User: How does a small protein grip a greasy helix face and an exposed strand whose backbone needs hydrogen bonds? That is the problem posed by this plant bHLH transcription factor ACT-like domain-containing protein.

Target sequence: MDVHGFQFDVERREGDTRIEICCAAKPGLLLSTVSTLEAFGLDIQQCVVSCFNDFGLQASCSENMEQRAVMSSEDIKQALFRNAG

Starting minibinder: GKGLKIKLIEYEVDDDGSIYAIFKIENVKSALDLLSKESNYKSKKATFIAPILLDFAEALAAYNPNAEVEVELEKDEDGDTFTLIARMRRPPQ

Advisor: Through a combination of nonpolar packing and backbone pairing. All structures and outcomes here are computed from modelled interfaces, not measured. Each round's replacements are made in the binder and compared with the incumbent, the best design so far.

User: Binder Val69 and Val71 pair with the backbone of target Cys51 and Val49. How would Val69Trp/Val71Gly change the interaction?

Advisor: It is predicted to weaken, and no reliable arrangement emerges. Tryptophan may crowd the strand, or flexible glycine may loosen it.

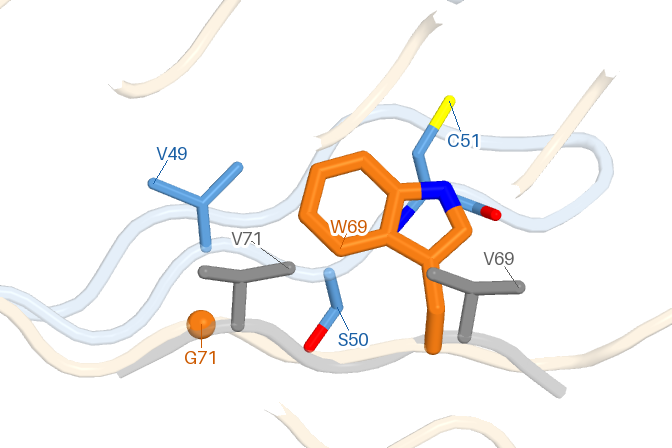
Val69Trp/Val71Gly near target Val49, Ser50 and Cys51, with old side chains gray, new ones orange and target residues blue. In every panel, a dashed line is a polar contact in that particular model; the text follows the consensus of the predictions, so the two can differ.

User: Leu73 pairs with target Cys47, Glu74 touches target Gln46, and Lys42 has no steady partner. Briefly, what does Lys42Arg/Leu73Tyr/Glu74Asp do?

Advisor: It erodes predicted binding and leaves the docking uncertain. The tyrosine ring may fit poorly, but the replacements aren't separated.

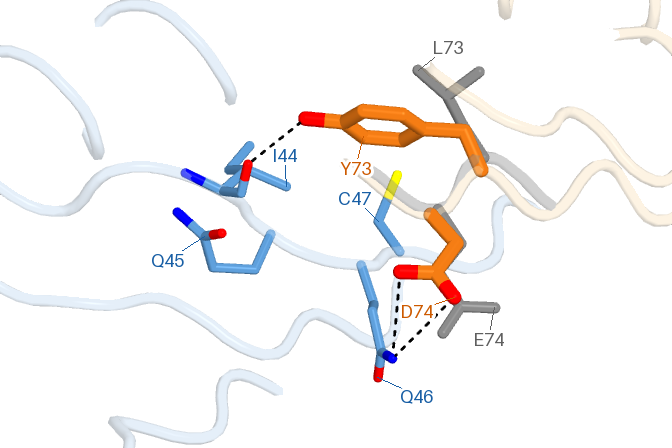
Leu73Tyr/Glu74Asp beside target Ile44 through Cys47.

User: Leu53, on the binder's second helix, rests against target Leu30. Is Leu53Gln worth pursuing?

Advisor: No, it is expected to bind worse, with no dependable placement. A polar amide probably suits this greasy spot poorly.

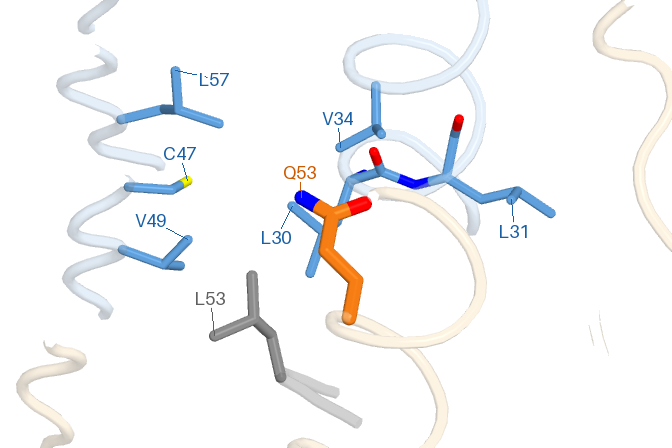
Leu53Gln overlaid on the earlier pose, among target Leu30, Leu31, Val34, Cys47 and Val49.

User: Nearby Ala50 contacts target Leu30 and Leu31. Would Ala50Ser be worth keeping?

Advisor: No, modelled binding declines. Without a trustworthy structure, the cause is unclear, though a hydroxyl may be awkward in this particular setting.

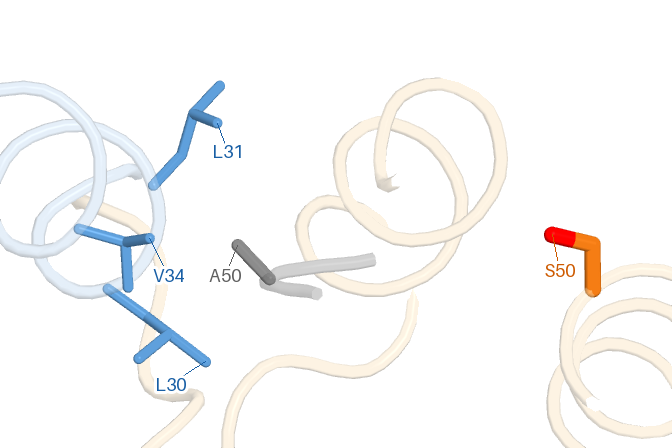
Ala50Ser overlaid on the earlier pose, near target Leu30, Leu31 and Val34.

User: Glu68 leans on target Phe52, while Asn40 and Phe82 make no lasting contact. Suppose Asn40Gly/Glu68Ala/Phe82Tyr were introduced?

Advisor: Little change is predicted, so the start remains the incumbent. Ala68 still meets target Phe52, suggesting the charge is dispensable, and Tyr82 only grazes target Ile44.

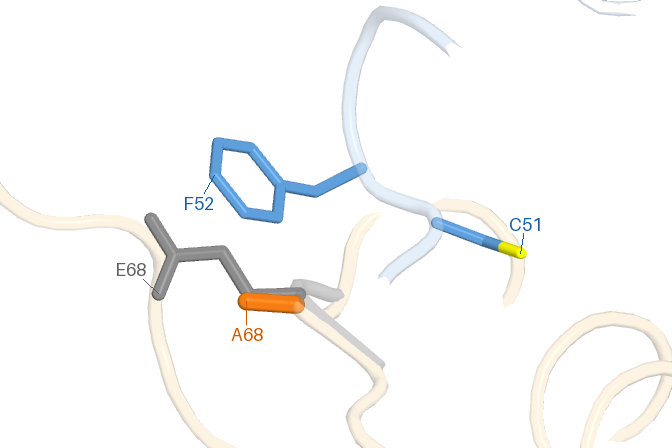
Glu68Ala beside target Cys51 and Phe52.

User: Helix residue Ala57 just brushes target Cys51, and strand residue Glu74 lies against target Gln46. How would Ala57Met/Glu74Leu change the interaction?

Advisor: It would strengthen it, by prediction, and this becomes the incumbent. Met57 reaches target Val49, Ser50 and Cys51, while Leu74 keeps the Gln46 contact. Methionine plausibly fills space that alanine leaves empty, though leucine may contribute too.

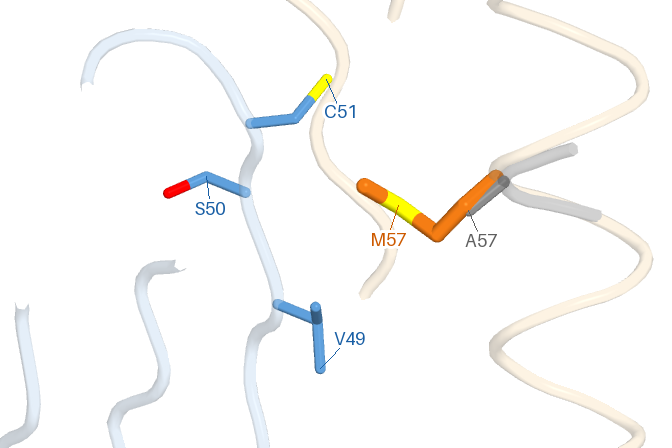
Ala57Met near target Val49, Ser50 and Cys51.

User: Ser39 and Pro51 lack steady partners, and Leu73 pairs with target Cys47. Explain briefly how Ser39Thr/Pro51Met/Leu73Phe affects binding.

Advisor: It lowers predicted binding. Phe73 keeps the pairing and reaches target Ile44, but binder Ala50 loses target Leu30. The ring may nudge the helix aside, though it isn't tested alone.

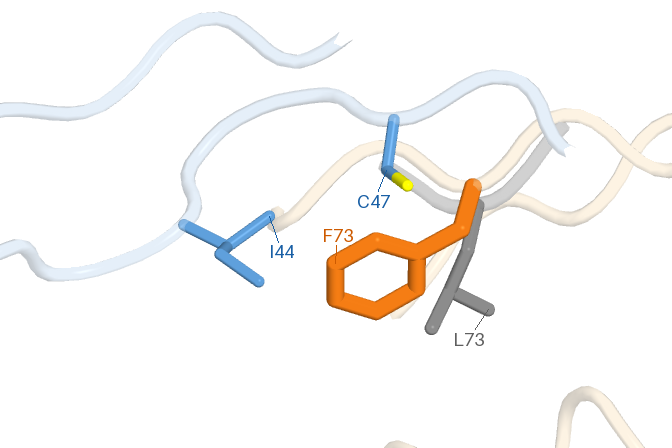
Leu73Phe beside target Ile44 and Cys47.

User: Ser43 skims target Ser35 and Glu38, Leu54 contacts target Leu30, and Val69 pairs with target Cys51. Is Ser43Thr/Leu54Phe/Val69Met worth pursuing?

Advisor: No, computed binding is worse. Met69 preserves the pairing, but Thr43 loses touch, Phe54 hardly reaches target Leu30, and binder Ala46 gives up its hydrogen bond to target Glu38. The helix probably sits less snugly.

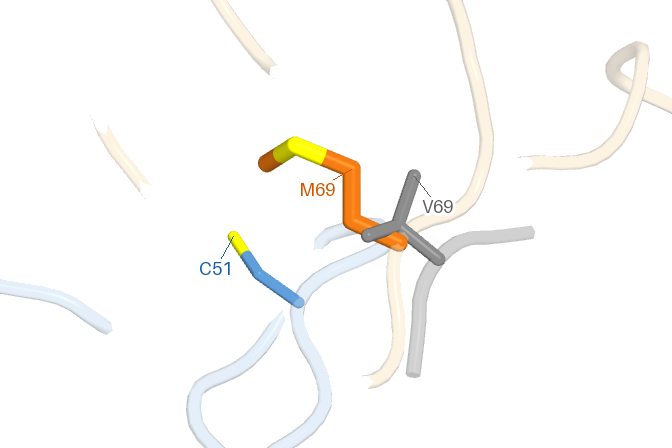
Val69Met beside target Cys51.

User: Strand residue Glu72 hydrogen-bonds to target Gln46 and lies over target Val48. Would Glu72Arg be worth adopting?

Advisor: No, binding is expected to decline. Arg72 retains the Val48 contact but loses the hydrogen bond, likely because arginine cannot accept one from glutamine as a carboxylate can.

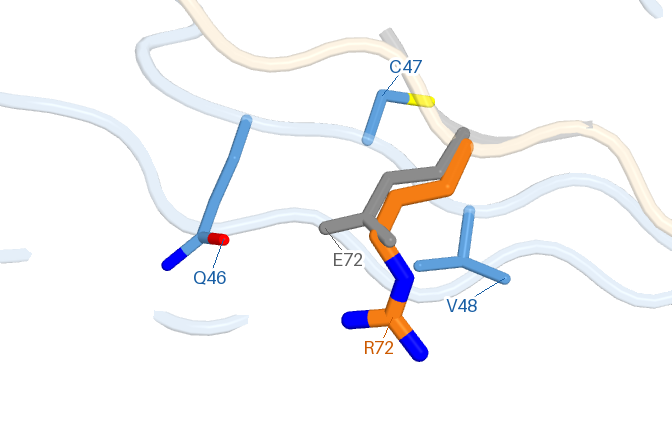
Glu72Arg near target Gln46, Cys47 and Val48.

User: Ala50 touches target Leu30 and Leu31, whereas Ser36 and Pro51 have no regular contact. What would happen with Ser36Glu/Ala50Ser/Pro51Met?

Advisor: Predicted binding improves, making this the incumbent. Ser50 keeps only target Leu31, and neither Glu36 nor Met51 engages steadily. However, binder Leu53 gains target Cys47, and binder Glu70 gains target Ser50. Removing proline might let the helix resettle, but Ala50Ser and Pro51Met each appeared in losing variants, so context evidently matters.

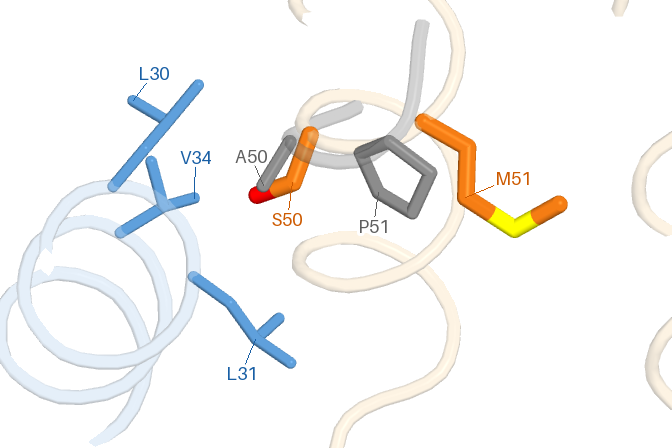
Ala50Ser/Pro51Met near target Leu30, Leu31 and Val34.

User: Met57 spans target Val49 through Cys51, Leu74 meets target Gln46, and Ala21 has no steady partner. How would Ala21Met/Met57Leu/Leu74Phe alter the interaction?

Advisor: It would weaken in the models. Phe74 still meets target Gln46, but Leu57 holds only target Val49, and binder Leu53 loses target Cys47. Branched leucine may lack methionine's reach, though the other replacements could share the blame.

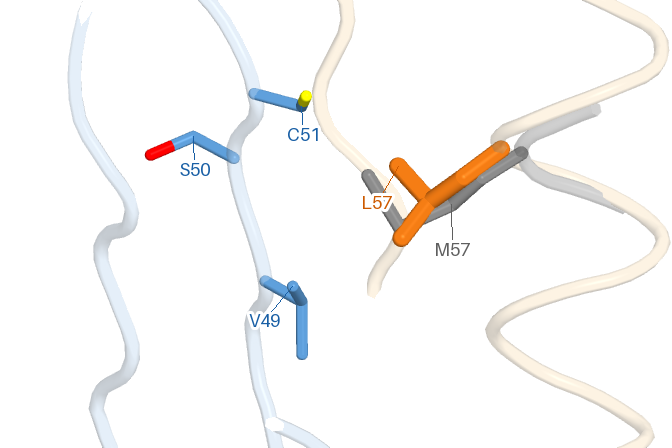
Met57Leu near target Val49, Ser50 and Cys51.

User: Ser43 lies only lightly against target Ser35 and Glu38. What does Ser43Ile do?

Advisor: It erodes computed binding. Ile43 finds no stable partner, and binder Leu53 loses target Cys47, although binder Ala46 gains packing against target Glu38. Like threonine, isoleucine branches close to the backbone, which may suit this helix position poorly.

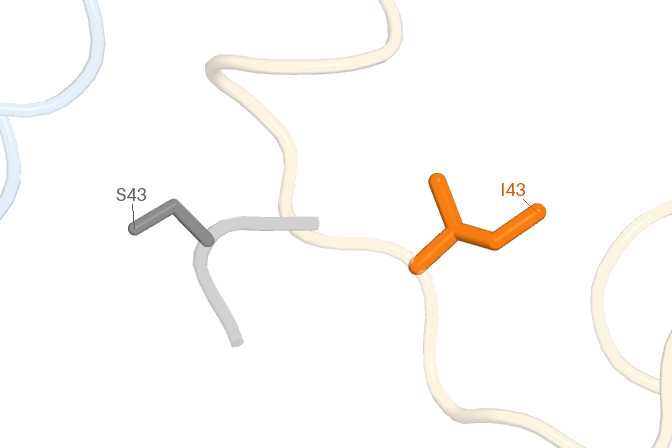
Ser43Ile with the old binder overlaid on the new pose and no target residue near enough to draw.

User: Leu53 contacts target Leu30, Cys47 and Val49, Leu54 also meets Leu30, and loop residue Pro91 touches target Phe52. Is Leu53Met/Leu54Phe/Pro91Gly worth pursuing?

Advisor: No, it is predicted to bind worse. Met53 loses target Leu30, Phe54 only grazes it, and Gly91 scarcely reaches target Phe52. Thinner nonpolar packing is the likely cost.

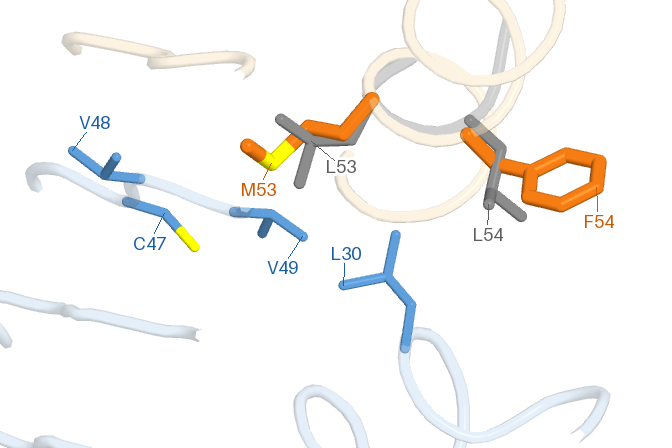
Leu53Met/Leu54Phe near target Leu30 and Cys47 through Val49.

User: Ser50, Leu54 and Glu68 touch target Leu31, Leu30 and Phe52, respectively. Would Ser50Ala/Leu54Gln/Glu68Ala be worth keeping?

Advisor: Not especially; predicted binding barely changes, and the incumbent stays. Those contacts all survive, and Ala50 adds target Val34. Position 54 seems to tolerate an amide, though gains and losses could be cancelling.

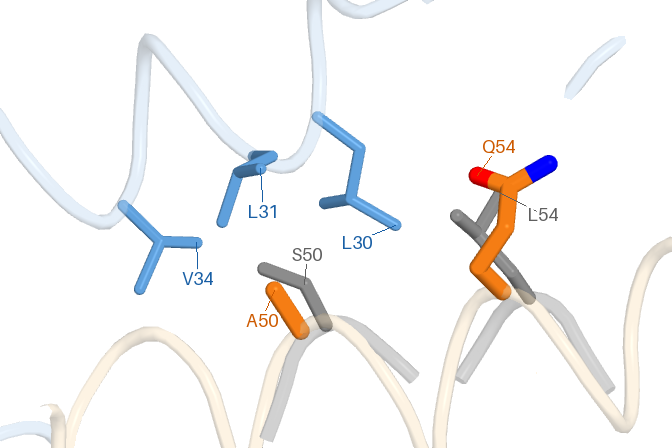
Ser50Ala/Leu54Gln near target Leu30, Leu31 and Val34.

User: Suppose Ser50Gly alone were introduced, where serine rests on target Leu31?

Advisor: Binding is expected to improve, giving a new incumbent. Gly50 only skims target Leu30, Leu31 and Val34, but binder Met51 and Leu54 now reach Leu31, and binder Lys75 hydrogen-bonds to the backbone of target Ile44. Binder Ala46 loses its hold on target Val34, Ser35 and Glu38. Removing the side chain probably lets the larger neighbours settle closer.

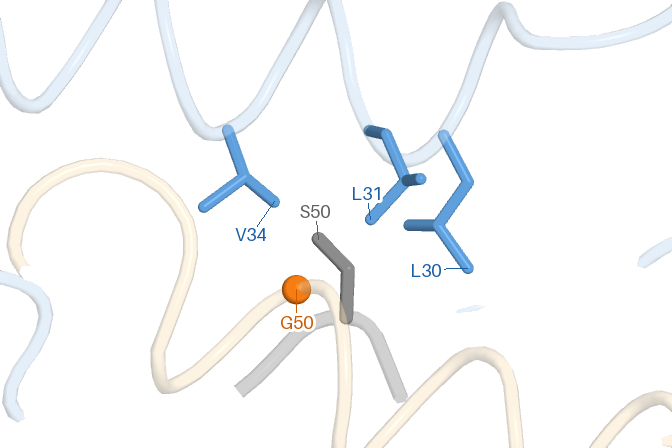
Ser50Gly near target Leu30, Leu31 and Val34.

User: Leu53 now bridges target Leu30 and Val49. How would Leu53Gln change the interaction in this setting?

Advisor: It would weaken sharply, by prediction. Gln53 hydrogen-bonds to the backbone of target Cys47 and still contacts Val49, but both it and binder Leu54 lose target Leu30. Binder Lys75 also releases target Ile44. The new bond apparently cannot repay the lost hydrophobic packing.

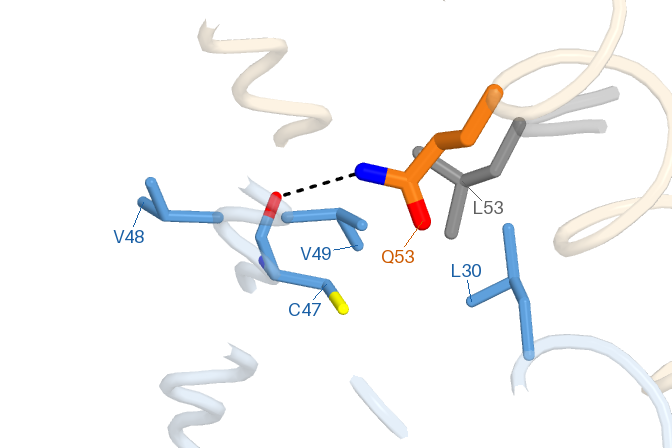
Leu53Gln near target Leu30 and Cys47 through Val49.

User: Leu53 makes that bridge, Glu70 covers target Val48 and Ser50, and Glu72 bonds to target Gln46 while touching Val48. What does Leu53Ala/Glu70Gly/Glu72Val do?

Advisor: It severely erodes predicted binding, leaving no credible docked structure. Trimming helix and strand side chains together probably removes too much support.

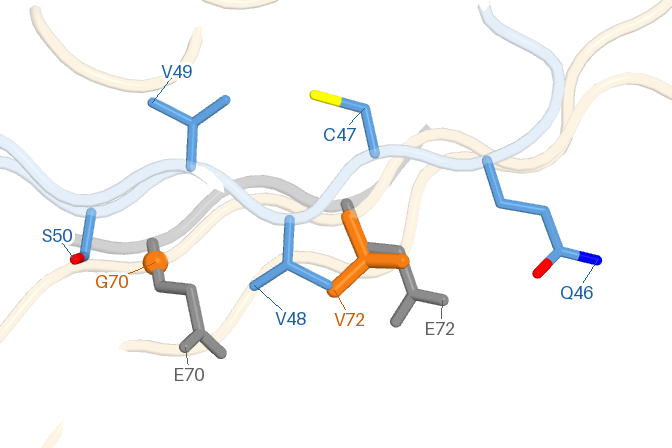
Glu70Gly/Glu72Val along target Gln46 through Ser50.

User: Leu73 pairs with target Cys47, and Leu35, in the first helix, has no steady partner. Is Leu35Ala/Leu73Phe worth pursuing?

Advisor: No, modelled binding is far worse. Phe73 keeps the pairing and presses on target Ile44 and Cys47, but binder Leu53 loses target Val49, and binder Lys75 loses Ile44. The ring may wedge the surfaces apart, or Ala35 may weaken the binder's own fold.

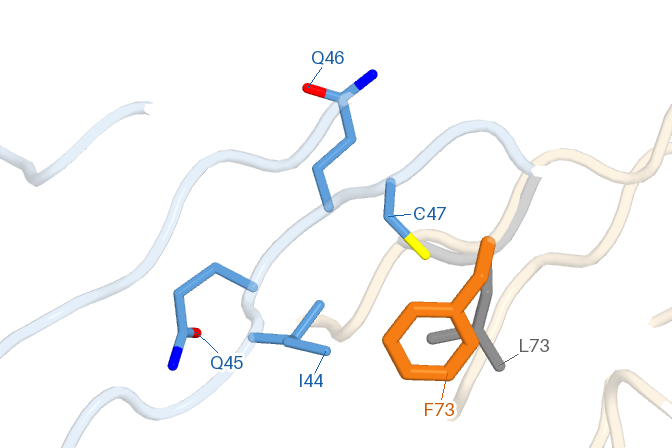
Leu73Phe beside target Ile44 through Cys47.

User: Which design comes out best overall?

Advisor: The one carrying Ser36Glu/Ala50Gly/Pro51Met/Ala57Met/Glu74Leu. It is predicted to bind far better than the start, with a confidently modelled interface.

Its sequence is: GKGLKIKLIEYEVDDDGSIYAIFKIENVKSALDLLEKESNYKSKKATFIGMILLDFMEALAAYNPNAEVEVELLKDEDGDTFTLIARMRRPPQ

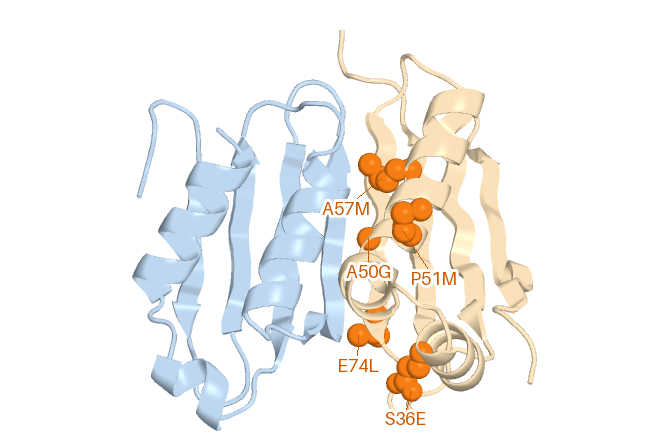
The whole final complex, with the target pale blue, the binder pale orange and side chains that differ from the start as orange spheres.

User: What does this target want from a binder?

Advisor: The predictions favor a strand whose Val69, Val71, Leu73 and Lys75 pair with the backbone of target Cys51, Val49, Cys47 and Gln45. Along it, they favor a hydrogen-bond acceptor at 72 for target Gln46, and retain Lys75's salt bridge to target Asp43. Position 68 appears forgiving.

On the helix, they favor nonpolar side chains: Leu53 between target Leu30 and Val49, Met51 and Leu54 against target Leu31, and long, flexible Met57 across target Val49 through Cys51. In this setting, glycine at 50 seems to make room for that packing.

They disfavor glutamine at 53, arginine at 72 and isoleucine at 43. Aromatic rings at 54 or 73 and glycine within the pairing strand also accompany predicted losses, though only alongside other replacements.